Nanobody substitutions against a Janthinobacterium YopX protein

The surface this nanobody covered on the Janthinobacterium YopX protein consisted mostly of loops, with a little helix and strand, and mixed aromatic, aliphatic and polar side chains. All structures and binding effects here came from computed models of the complex, not from measurement.

Target sequence: MTASIVAATFIASEGEYLEAVIEVGGQRLHVMDEFGGAQMAAGTQVQLELWPMPGELDDWDAIFRANPGREQGLRRLDGWRYLALGVVTQVDPVICDCGLLQLENPFTTHDARCVGAYVGVTVARLDACLA

Starting nanobody: QVQLVETGGGLVQPGGSLRLSCTASGFTVGESGMNWVRQAPGKGLEWLSGISPDDGRTYYVDSVKGRFTISRDNAKNTLYLQMNSLQPDDTAVYFCARVVKRTGSELNQEIYWGQGTQVTVSS

Co-folded model of the target and the binder:
Amino acid sequence: MTASIVAATFIASEGEYLEAVIEVGGQRLHVMDEFGGAQMAAGTQVQLELWPMPGELDDWDAIFRANPGREQGLRRLDGWRYLALGVVTQVDPVICDCGLLQLENPFTTHDARCVGAYVGVTVARLDACLA
Amino acid sequence: QVQLVETGGGLVQPGGSLRLSCTASGFTVGESGMNWVRQAPGKGLEWLSGISPDDGRTYYVDSVKGRFTISRDNAKNTLYLQMNSLQPDDTAVYFCARVVKRTGSELNQEIYWGQGTQVTVSS
Repeated sequence: MTASIVAATFIASEGEYLEAVIEVGGQRLHVMDEFGGAQMAAGTQVQLELWPMPGELDDWDAIFRANPGREQGLRRLDGWRYLALGVVTQVDPVICDCGLLQLENPFTTHDARCVGAYVGVTVARLDACLA
Repeated sequence: QVQLVETGGGLVQPGGSLRLSCTASGFTVGESGMNWVRQAPGKGLEWLSGISPDDGRTYYVDSVKGRFTISRDNAKNTLYLQMNSLQPDDTAVYFCARVVKRTGSELNQEIYWGQGTQVTVSS
């Protein structure tokens, strides 16, 4: 699994234990704080690694049905969970470009015709640590 | 030895209809999630429709709802896409795709594709 490096602004520690809110590119993200955010002042700028934790797999067709709008981004579902919307940019390994988040092997294939397919993948939690 | 072979493409006038077939071997179509996708010239793949492996629920992208119908015939091991009211923007190579859900400790999914069939909608 490959981490995505982001420039973030710490907003708050709120919600559940170790839940932090950060801002990346104008979007607020709820992440597990492994970077010491609770000791930071609001507004502190920090470079973080975001590690997507695998979600429970939906039915096989959910990957394709989840992104009918052909979007790249993150949509919060509930609690810690996100829907990562992206496009396949390579195979072997499969890389799905979700904008600020890159997913490695959310599914596997050797068929290069998959490049360009828009997909959505459930992420159970984003873990954030110092880059 | 999983194979998927698409047939039924061709040249059709705007407003016309085609029925695509995808014949499977090496697995039973009813046991896997099956999809239709297409690729227009110079564009990326576009998911169109899917049919679930258990109860056969069907799903469509908004741009084809009401015009395209996915179905399967388990006795013939064949997936179908009935395409009505075809327009030039539907011109593409159409592929069927099988998605296999891994069991046990493996949580990834594996996708198999056919070779595709060309659909051309032109006056």

Numbering is sequential along each chain and follows no antibody scheme. At the start, the binder's CDR3 lay against target Leu57, Trp60, Ile63, Phe64 and Phe107 and made backbone hydrogen bonds with target Thr108. Each trial was compared with the parent sequence, meaning the best design up to that point, and all substitutions were in the binder.

In trial 1, p.Val99Glu + p.Ser105Asn was predicted to be detrimental to binding. Binder Val99 in CDR3 had rested on target Trp60 and Phe64, while binder Ser105 had no lasting contact. The variant could not be placed reliably. A carboxylate against two aromatic rings was a plausible cause, though it was not tested alone.

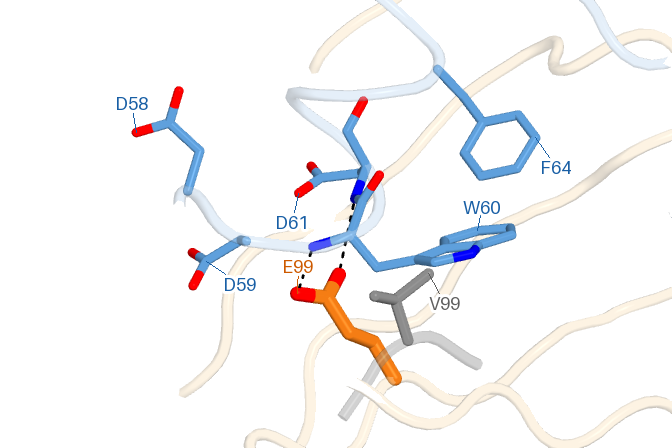
The p.Val99Glu site near target Trp60 and Phe64, with the old side chain gray, the new one orange and target residues blue. In every panel, a dashed line is a polar contact in that particular model; a bond that most other predictions lack is treated as absent in the text.

In trial 2, the p.Tyr59Trp + p.Lys101His + p.Gln109His + p.Glu110Thr variant showed poorer predicted binding. Binder Tyr59 in CDR2 had met target Arg65, and binder Lys101 and Gln109 had met target Leu57 and Ile63, respectively. With several contacts altered and no dependable model, no single substitution could be blamed.

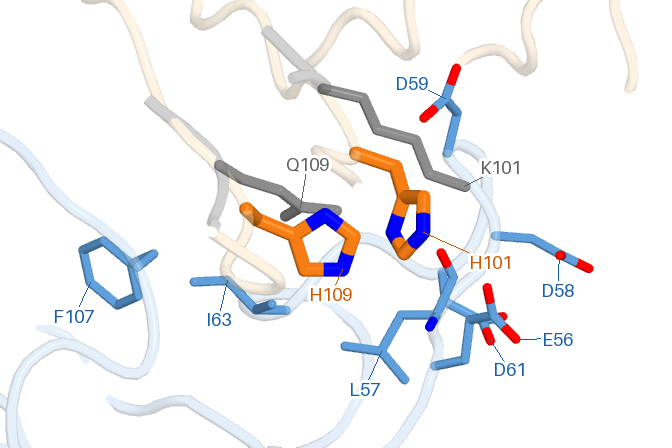
The p.Gln109His + p.Lys101His sites near target Leu57, Ile63 and Phe107.

Once p.Met34Lys + p.Lys101His + p.Gln109Ile + p.Ile111Asn was made in trial 3, the binder was expected to grip more loosely than the parent sequence. Its placement was uncertain. Binder Ile111 had packed against target Phe64 and Phe107, which a polar asparagine probably suited less well. Binder position 34 usually faces a nanobody's core, so lysine there may also have strained the fold.

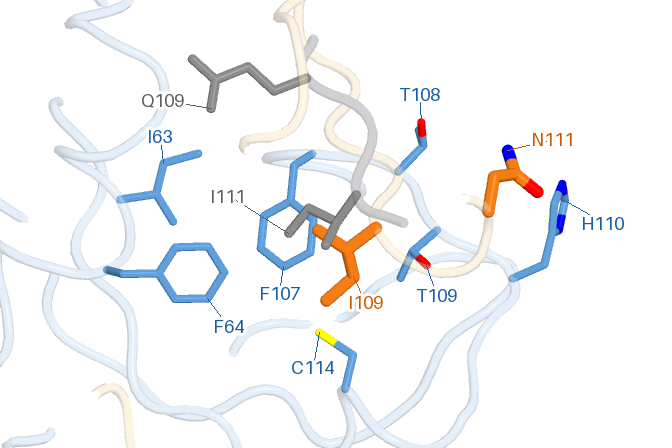
The p.Gln109Ile + p.Ile111Asn sites, laid onto the earlier design's pose, near target Ile63, Phe64 and Phe107.

In trial 4, p.Gly50Val + p.Gln109Asn was computed to hurt binding. Binder Gly50 in CDR2 had only grazed target Trp60. Valine might have crowded that spot, or the shorter asparagine might have fallen short of target Ile63, but no trustworthy structure emerged to check either idea.

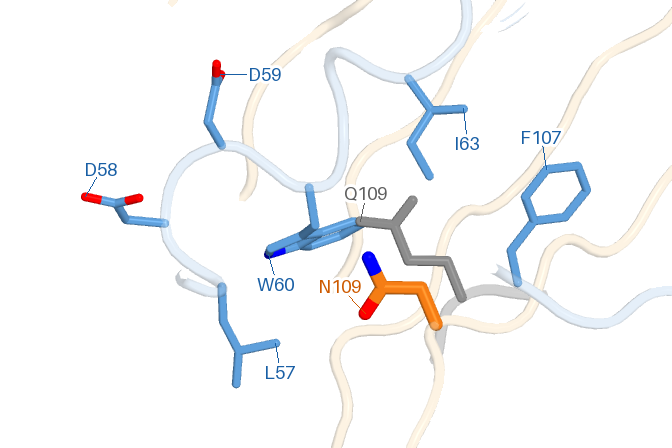
The p.Gln109Asn site near target Trp60, Ile63 and Phe107.

In trial 5, the p.Val99Ile + p.Leu107Tyr + p.Gln109Phe + p.Glu110Thr variant showed better predicted binding and became the parent sequence. Binder Ile99 kept target Trp60 and Phe64 and added Asp61. Binder Phe109 retained target Ile63 and the backbone bond to Thr108 while reaching Trp60 and Phe107. Binder Tyr107 traded target Leu57 for Pro54 and Pro106, and binder Thr110 hydrogen-bonded to target Thr108, although binder Pro53 lost target Trp60. Fuller nonpolar cover of the aromatic patch was a likely explanation, with the credit belonging to the whole set.

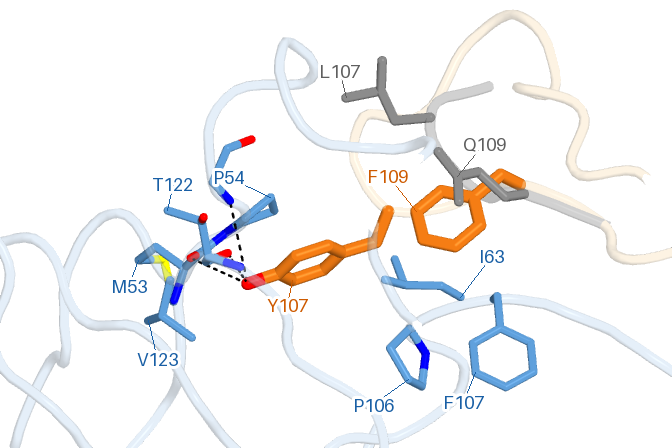
The p.Gln109Phe + p.Leu107Tyr sites near target Pro54, Ile63, Pro106 and Phe107.

With p.Tyr59Thr in trial 6, the modelled grip was looser. The binder's tyrosine had lain against target Arg65, whereas threonine only brushed that residue and target Asp61. Binder Ile99 also lost target Asp61, and binder Lys101 lost target Trp60. This lone substitution suggested that the ring mattered, probably as a broad surface for the long arginine side chain.

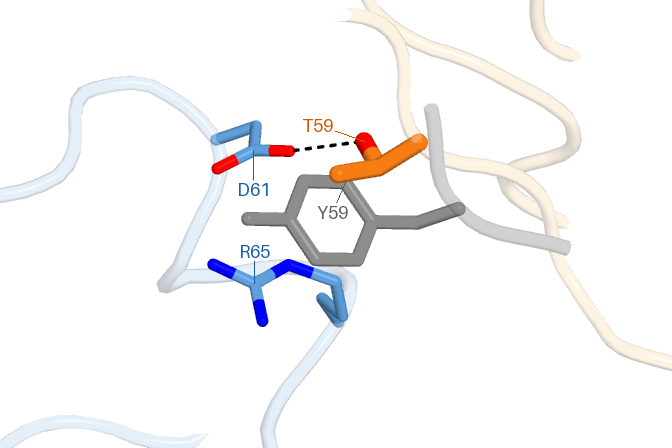
The p.Tyr59Thr site near target Asp61 and Arg65.

In trial 7, p.Ile99Arg + p.Lys101Ile + p.Tyr107Phe + p.Ile111Ser was predicted to be highly detrimental. Both binder isoleucines had pressed on target Phe64. Replacing them with a charged and a small polar residue probably removed much of that ring's nonpolar cover, although the new arrangement remained unresolved.

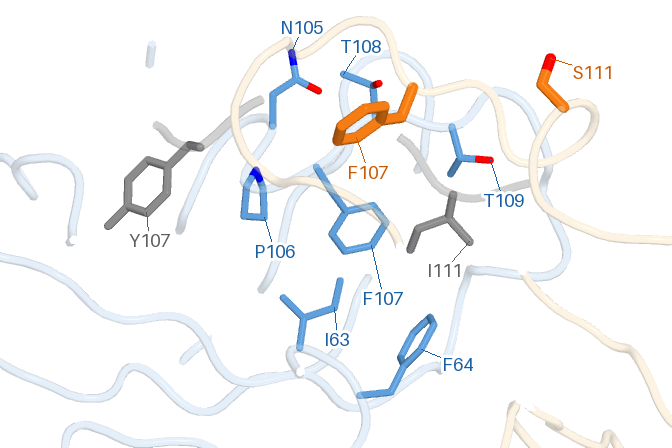
The p.Tyr107Phe + p.Ile111Ser sites, laid onto the earlier design's pose, near target Phe64, Pro106 and Phe107.

In trial 8, the p.Arg102Ser + p.Tyr107Ile + p.Phe109Thr + p.Ile111Pro variant showed far poorer computed binding. No convincing complex was obtained. Threonine offered target Trp60, Ile63 and Phe107 much less surface than phenylalanine had, and proline, which lacks a backbone NH, may have upset the pairing of CDR3 with target Thr108.

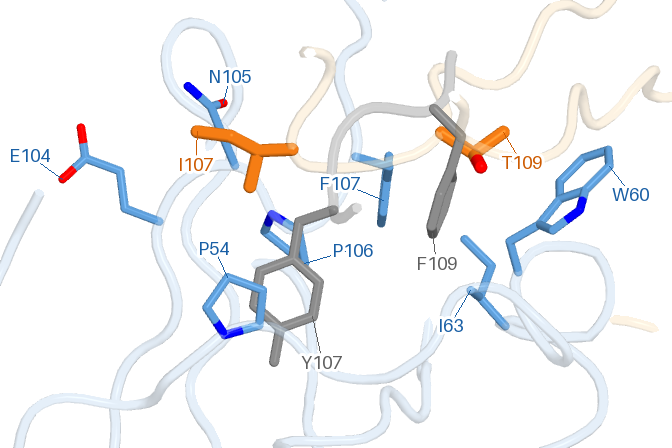
The p.Tyr107Ile + p.Phe109Thr sites, laid onto the earlier design's pose, near target Pro54, Trp60, Ile63 and Phe107.

After p.Glu106Val + p.Ile111Arg in trial 9, the binder was expected to hold far more loosely. Binder Glu106 had merely skimmed target Pro54, so the likelier problem was a charge replacing the isoleucine against target Phe64 and Phe107. The model was too uncertain to confirm this.

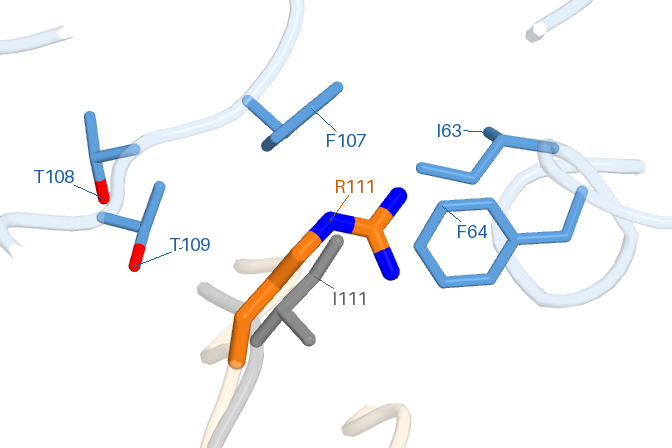
The p.Ile111Arg site, laid onto the earlier design's pose, near target Phe64 and Phe107.

In trial 10, p.Val100Tyr + p.Phe109His was predicted to harm binding severely. Histidine kept a ring at binder position 109 but was probably too polar for target Trp60, Ile63 and Phe107. Tyrosine added bulk where binder Val100 had scarcely reached target Trp60. The two effects could not be separated, and the variant had no well-defined placement.

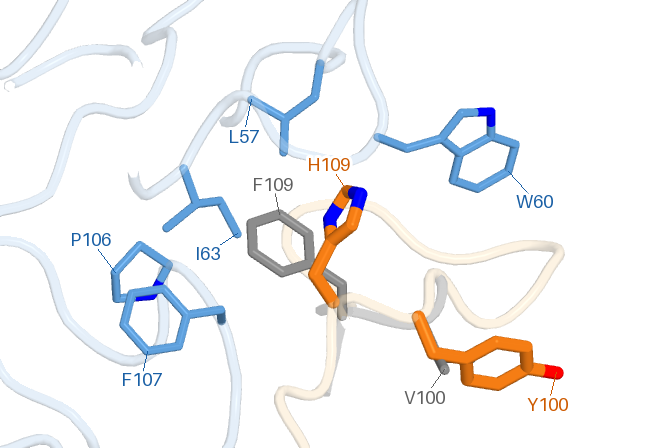
The p.Phe109His + p.Val100Tyr sites near target Trp60, Ile63 and Phe107.

In trial 11, the p.Phe109Ile + p.Thr110Glu variant showed better modelled binding and was carried forward. Binder Ile109 kept all of phenylalanine's contacts and added target Leu57, so an aromatic ring appeared unnecessary. Restoring binder Glu110 gave up threonine's hydrogen bond to target Thr108. Meanwhile, binder Pro53 gained target Trp60 and Asp61, and binder Leu45 gained target Cys114. Binder Ile109 had also appeared in trial 3, suggesting that its companions caused that loss.

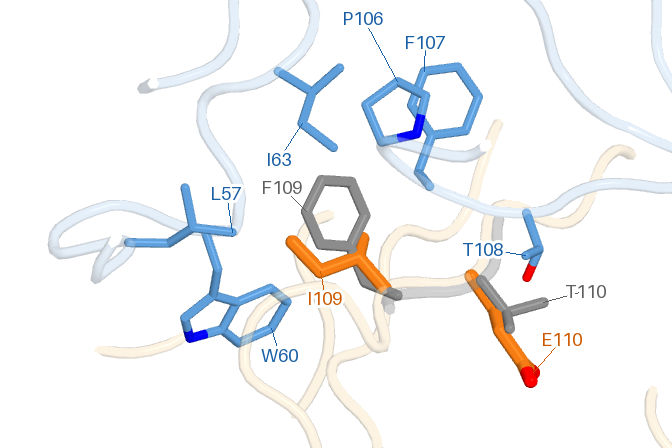
The p.Phe109Ile + p.Thr110Glu sites near target Leu57, Trp60, Ile63, Phe107 and Thr108.

Once p.Lys101Tyr + p.Ile109Leu was made in trial 12, the predicted grip was far looser. Binder Tyr101 lost lysine's contact with target Trp60, and binder Leu109 kept only its backbone bond to target Thr108. Binder Ile111 lost its own bond to that threonine, and binder Pro53 and Ile99 left target Asp61. Leucine differs from isoleucine only in branching, so shape may have mattered, though the tyrosine could equally have been responsible.

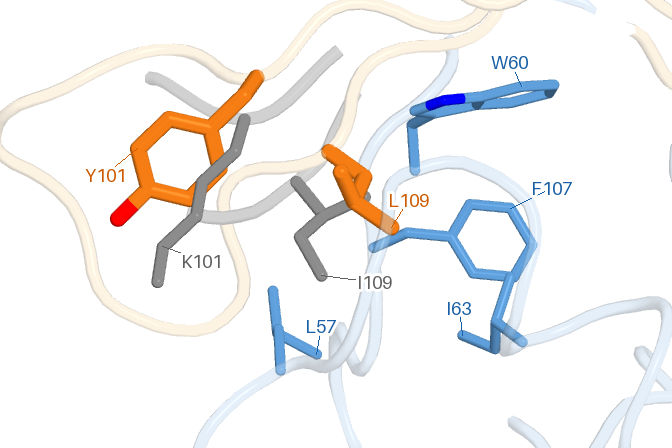
The p.Ile109Leu + p.Lys101Tyr sites near target Leu57, Trp60, Ile63 and Phe107.

In trial 13, p.Ile99Val + p.Ile111Asp was computed to be strongly detrimental. The binder shifted, and its Asp111 kept neither the packing on target Phe64 and Phe107 nor the backbone bonds to target Thr108 and Thr109. Binder Val99 only grazed target Asp59 and Asp61. Since valine had packed on the aromatic patch in the starting design, aspartate was the stronger suspect.

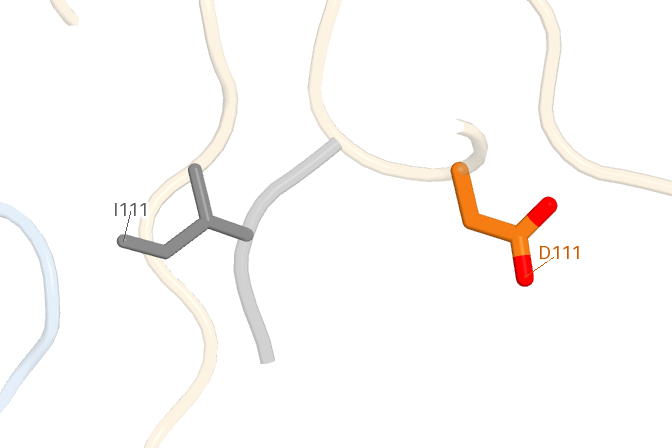
The p.Ile111Asp site, with the old binder laid onto the new pose and no target residue close enough to draw.

In trial 14, the p.Tyr107Pro variant showed better predicted binding and became the parent sequence. The binder's tyrosine had touched target Pro54 and Pro106 and hydrogen-bonded to the backbone of target Thr122. Proline instead settled against target Asn105, Phe107 and Thr108. This gain belonged to one substitution, perhaps because the compact, rigid ring steadied CDR3 beside the segment it paired with.

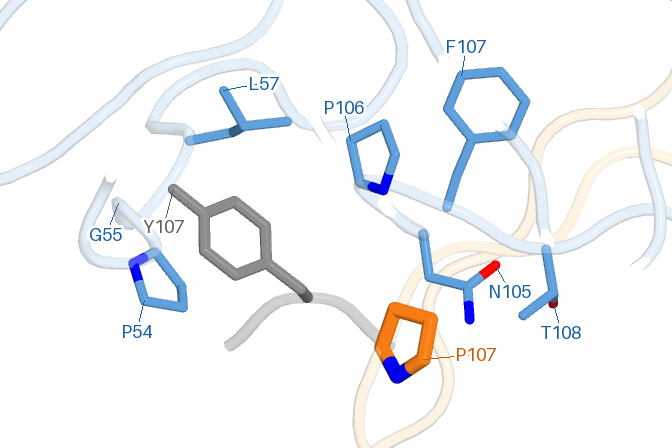
The p.Tyr107Pro site near target Pro54, Asn105, Pro106, Phe107 and Thr108.

With p.Val100Pro + p.Pro107Glu in trial 15, the binder was expected to grip far more loosely. Binder Glu107 made only glancing contact with target Trp60, Phe107 and Thr108, and binder position 100 stayed marginal. Binder Arg102 gained target Leu57 and Trp60, but binder Asn35, Leu45 and Pro53 each lost packing. Losing proline's fit at 107, or constraining the backbone at 100, could have explained the drop.

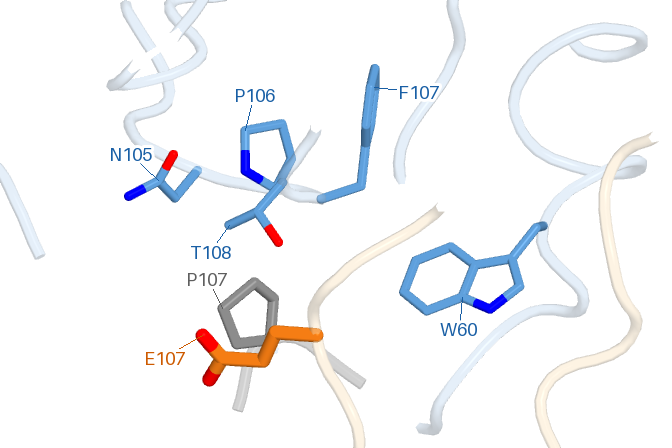
The p.Pro107Glu site near target Trp60, Asn105, Phe107 and Thr108.

In trial 16, p.Pro53Lys + p.Lys101Trp + p.Pro107Phe + p.Ile109Leu was predicted to be very damaging. The binder moved, and its Lys53 lost proline's hold on target Trp60 and Asp61. Binder Trp101 reached target Leu57 and Trp60, and binder Phe107 met target Asp92 and Thr108 through His110. Binder Leu109 exchanged target Trp60 and Ile63 for Phe64. The new aromatic contacts apparently did not make up for the disturbed fit.

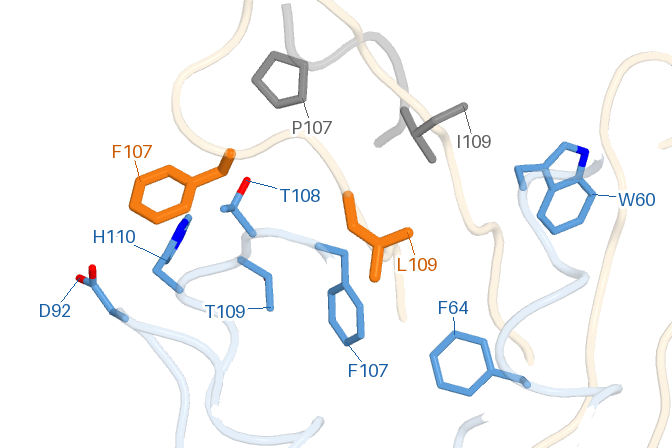
The p.Ile109Leu + p.Pro107Phe sites, with the old binder laid onto the new pose, near target Phe64, Asp92, Phe107 and His110.

In trial 17, the p.Pro53Ser + p.Tyr59Gln + p.Ile99Met + p.Ile109Leu variant showed far poorer computed binding. In a shifted complex, binder Ser53 had no stable partner, binder Gln59 only brushed target Arg65 and Ala66, and binder Met99 lost target Trp60 and Ile63. Binder Leu109 touched target Trp60, Phe64, Phe107 and Thr109 but no longer Ile63. Weaker CDR2 support and reshaped CDR3 packing may both have contributed.

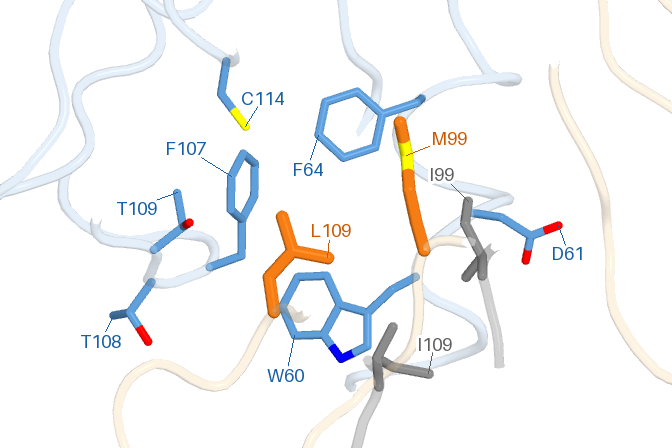
The p.Ile109Leu + p.Ile99Met sites, with the old binder laid onto the new pose, near target Trp60, Asp61, Phe64 and Phe107.

The best design overall came from trial 14 and differed from the start by p.Val99Ile + p.Leu107Pro + p.Gln109Ile. Its predicted binding was far better than the start's, with moderate confidence in the modelled interface.

Final nanobody: QVQLVETGGGLVQPGGSLRLSCTASGFTVGESGMNWVRQAPGKGLEWLSGISPDDGRTYYVDSVKGRFTISRDNAKNTLYLQMNSLQPDDTAVYFCARIVKRTGSEPNIEIYWGQGTQVTVSS

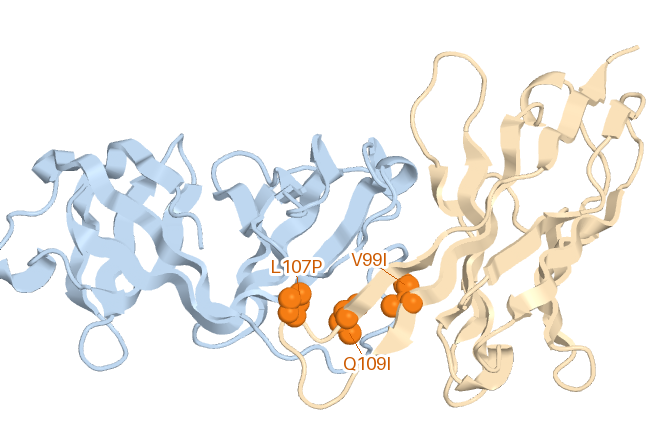
The whole final complex, with the target pale blue, the binder pale orange and side chains that differ from the start as orange spheres.

Taken together, the predictions favored a nonpolar CDR3 face over target Trp60, Ile63, Phe64 and Phe107. The best version used isoleucines at binder positions 99, 109 and 111, with the latter two bonded through their backbones to target Thr108, and a compact proline at binder position 107. Around that center, the favored model kept binder Tyr59 on target Arg65 and binder Pro53 and Lys101 on target Trp60. The binder's framework, never varied, added Trp47 and Trp113 on target Phe64, and its Phe95, Gly114 and Gln115 met target Arg113.

The predictions argued against shrinking binder Tyr59 to threonine. They also disfavored variants with charge at binder position 99, polar residues or proline at 111, polar residues or leucine at 109, or replacements for binder Pro53 or Lys101, although those substitutions were only ever seen alongside others.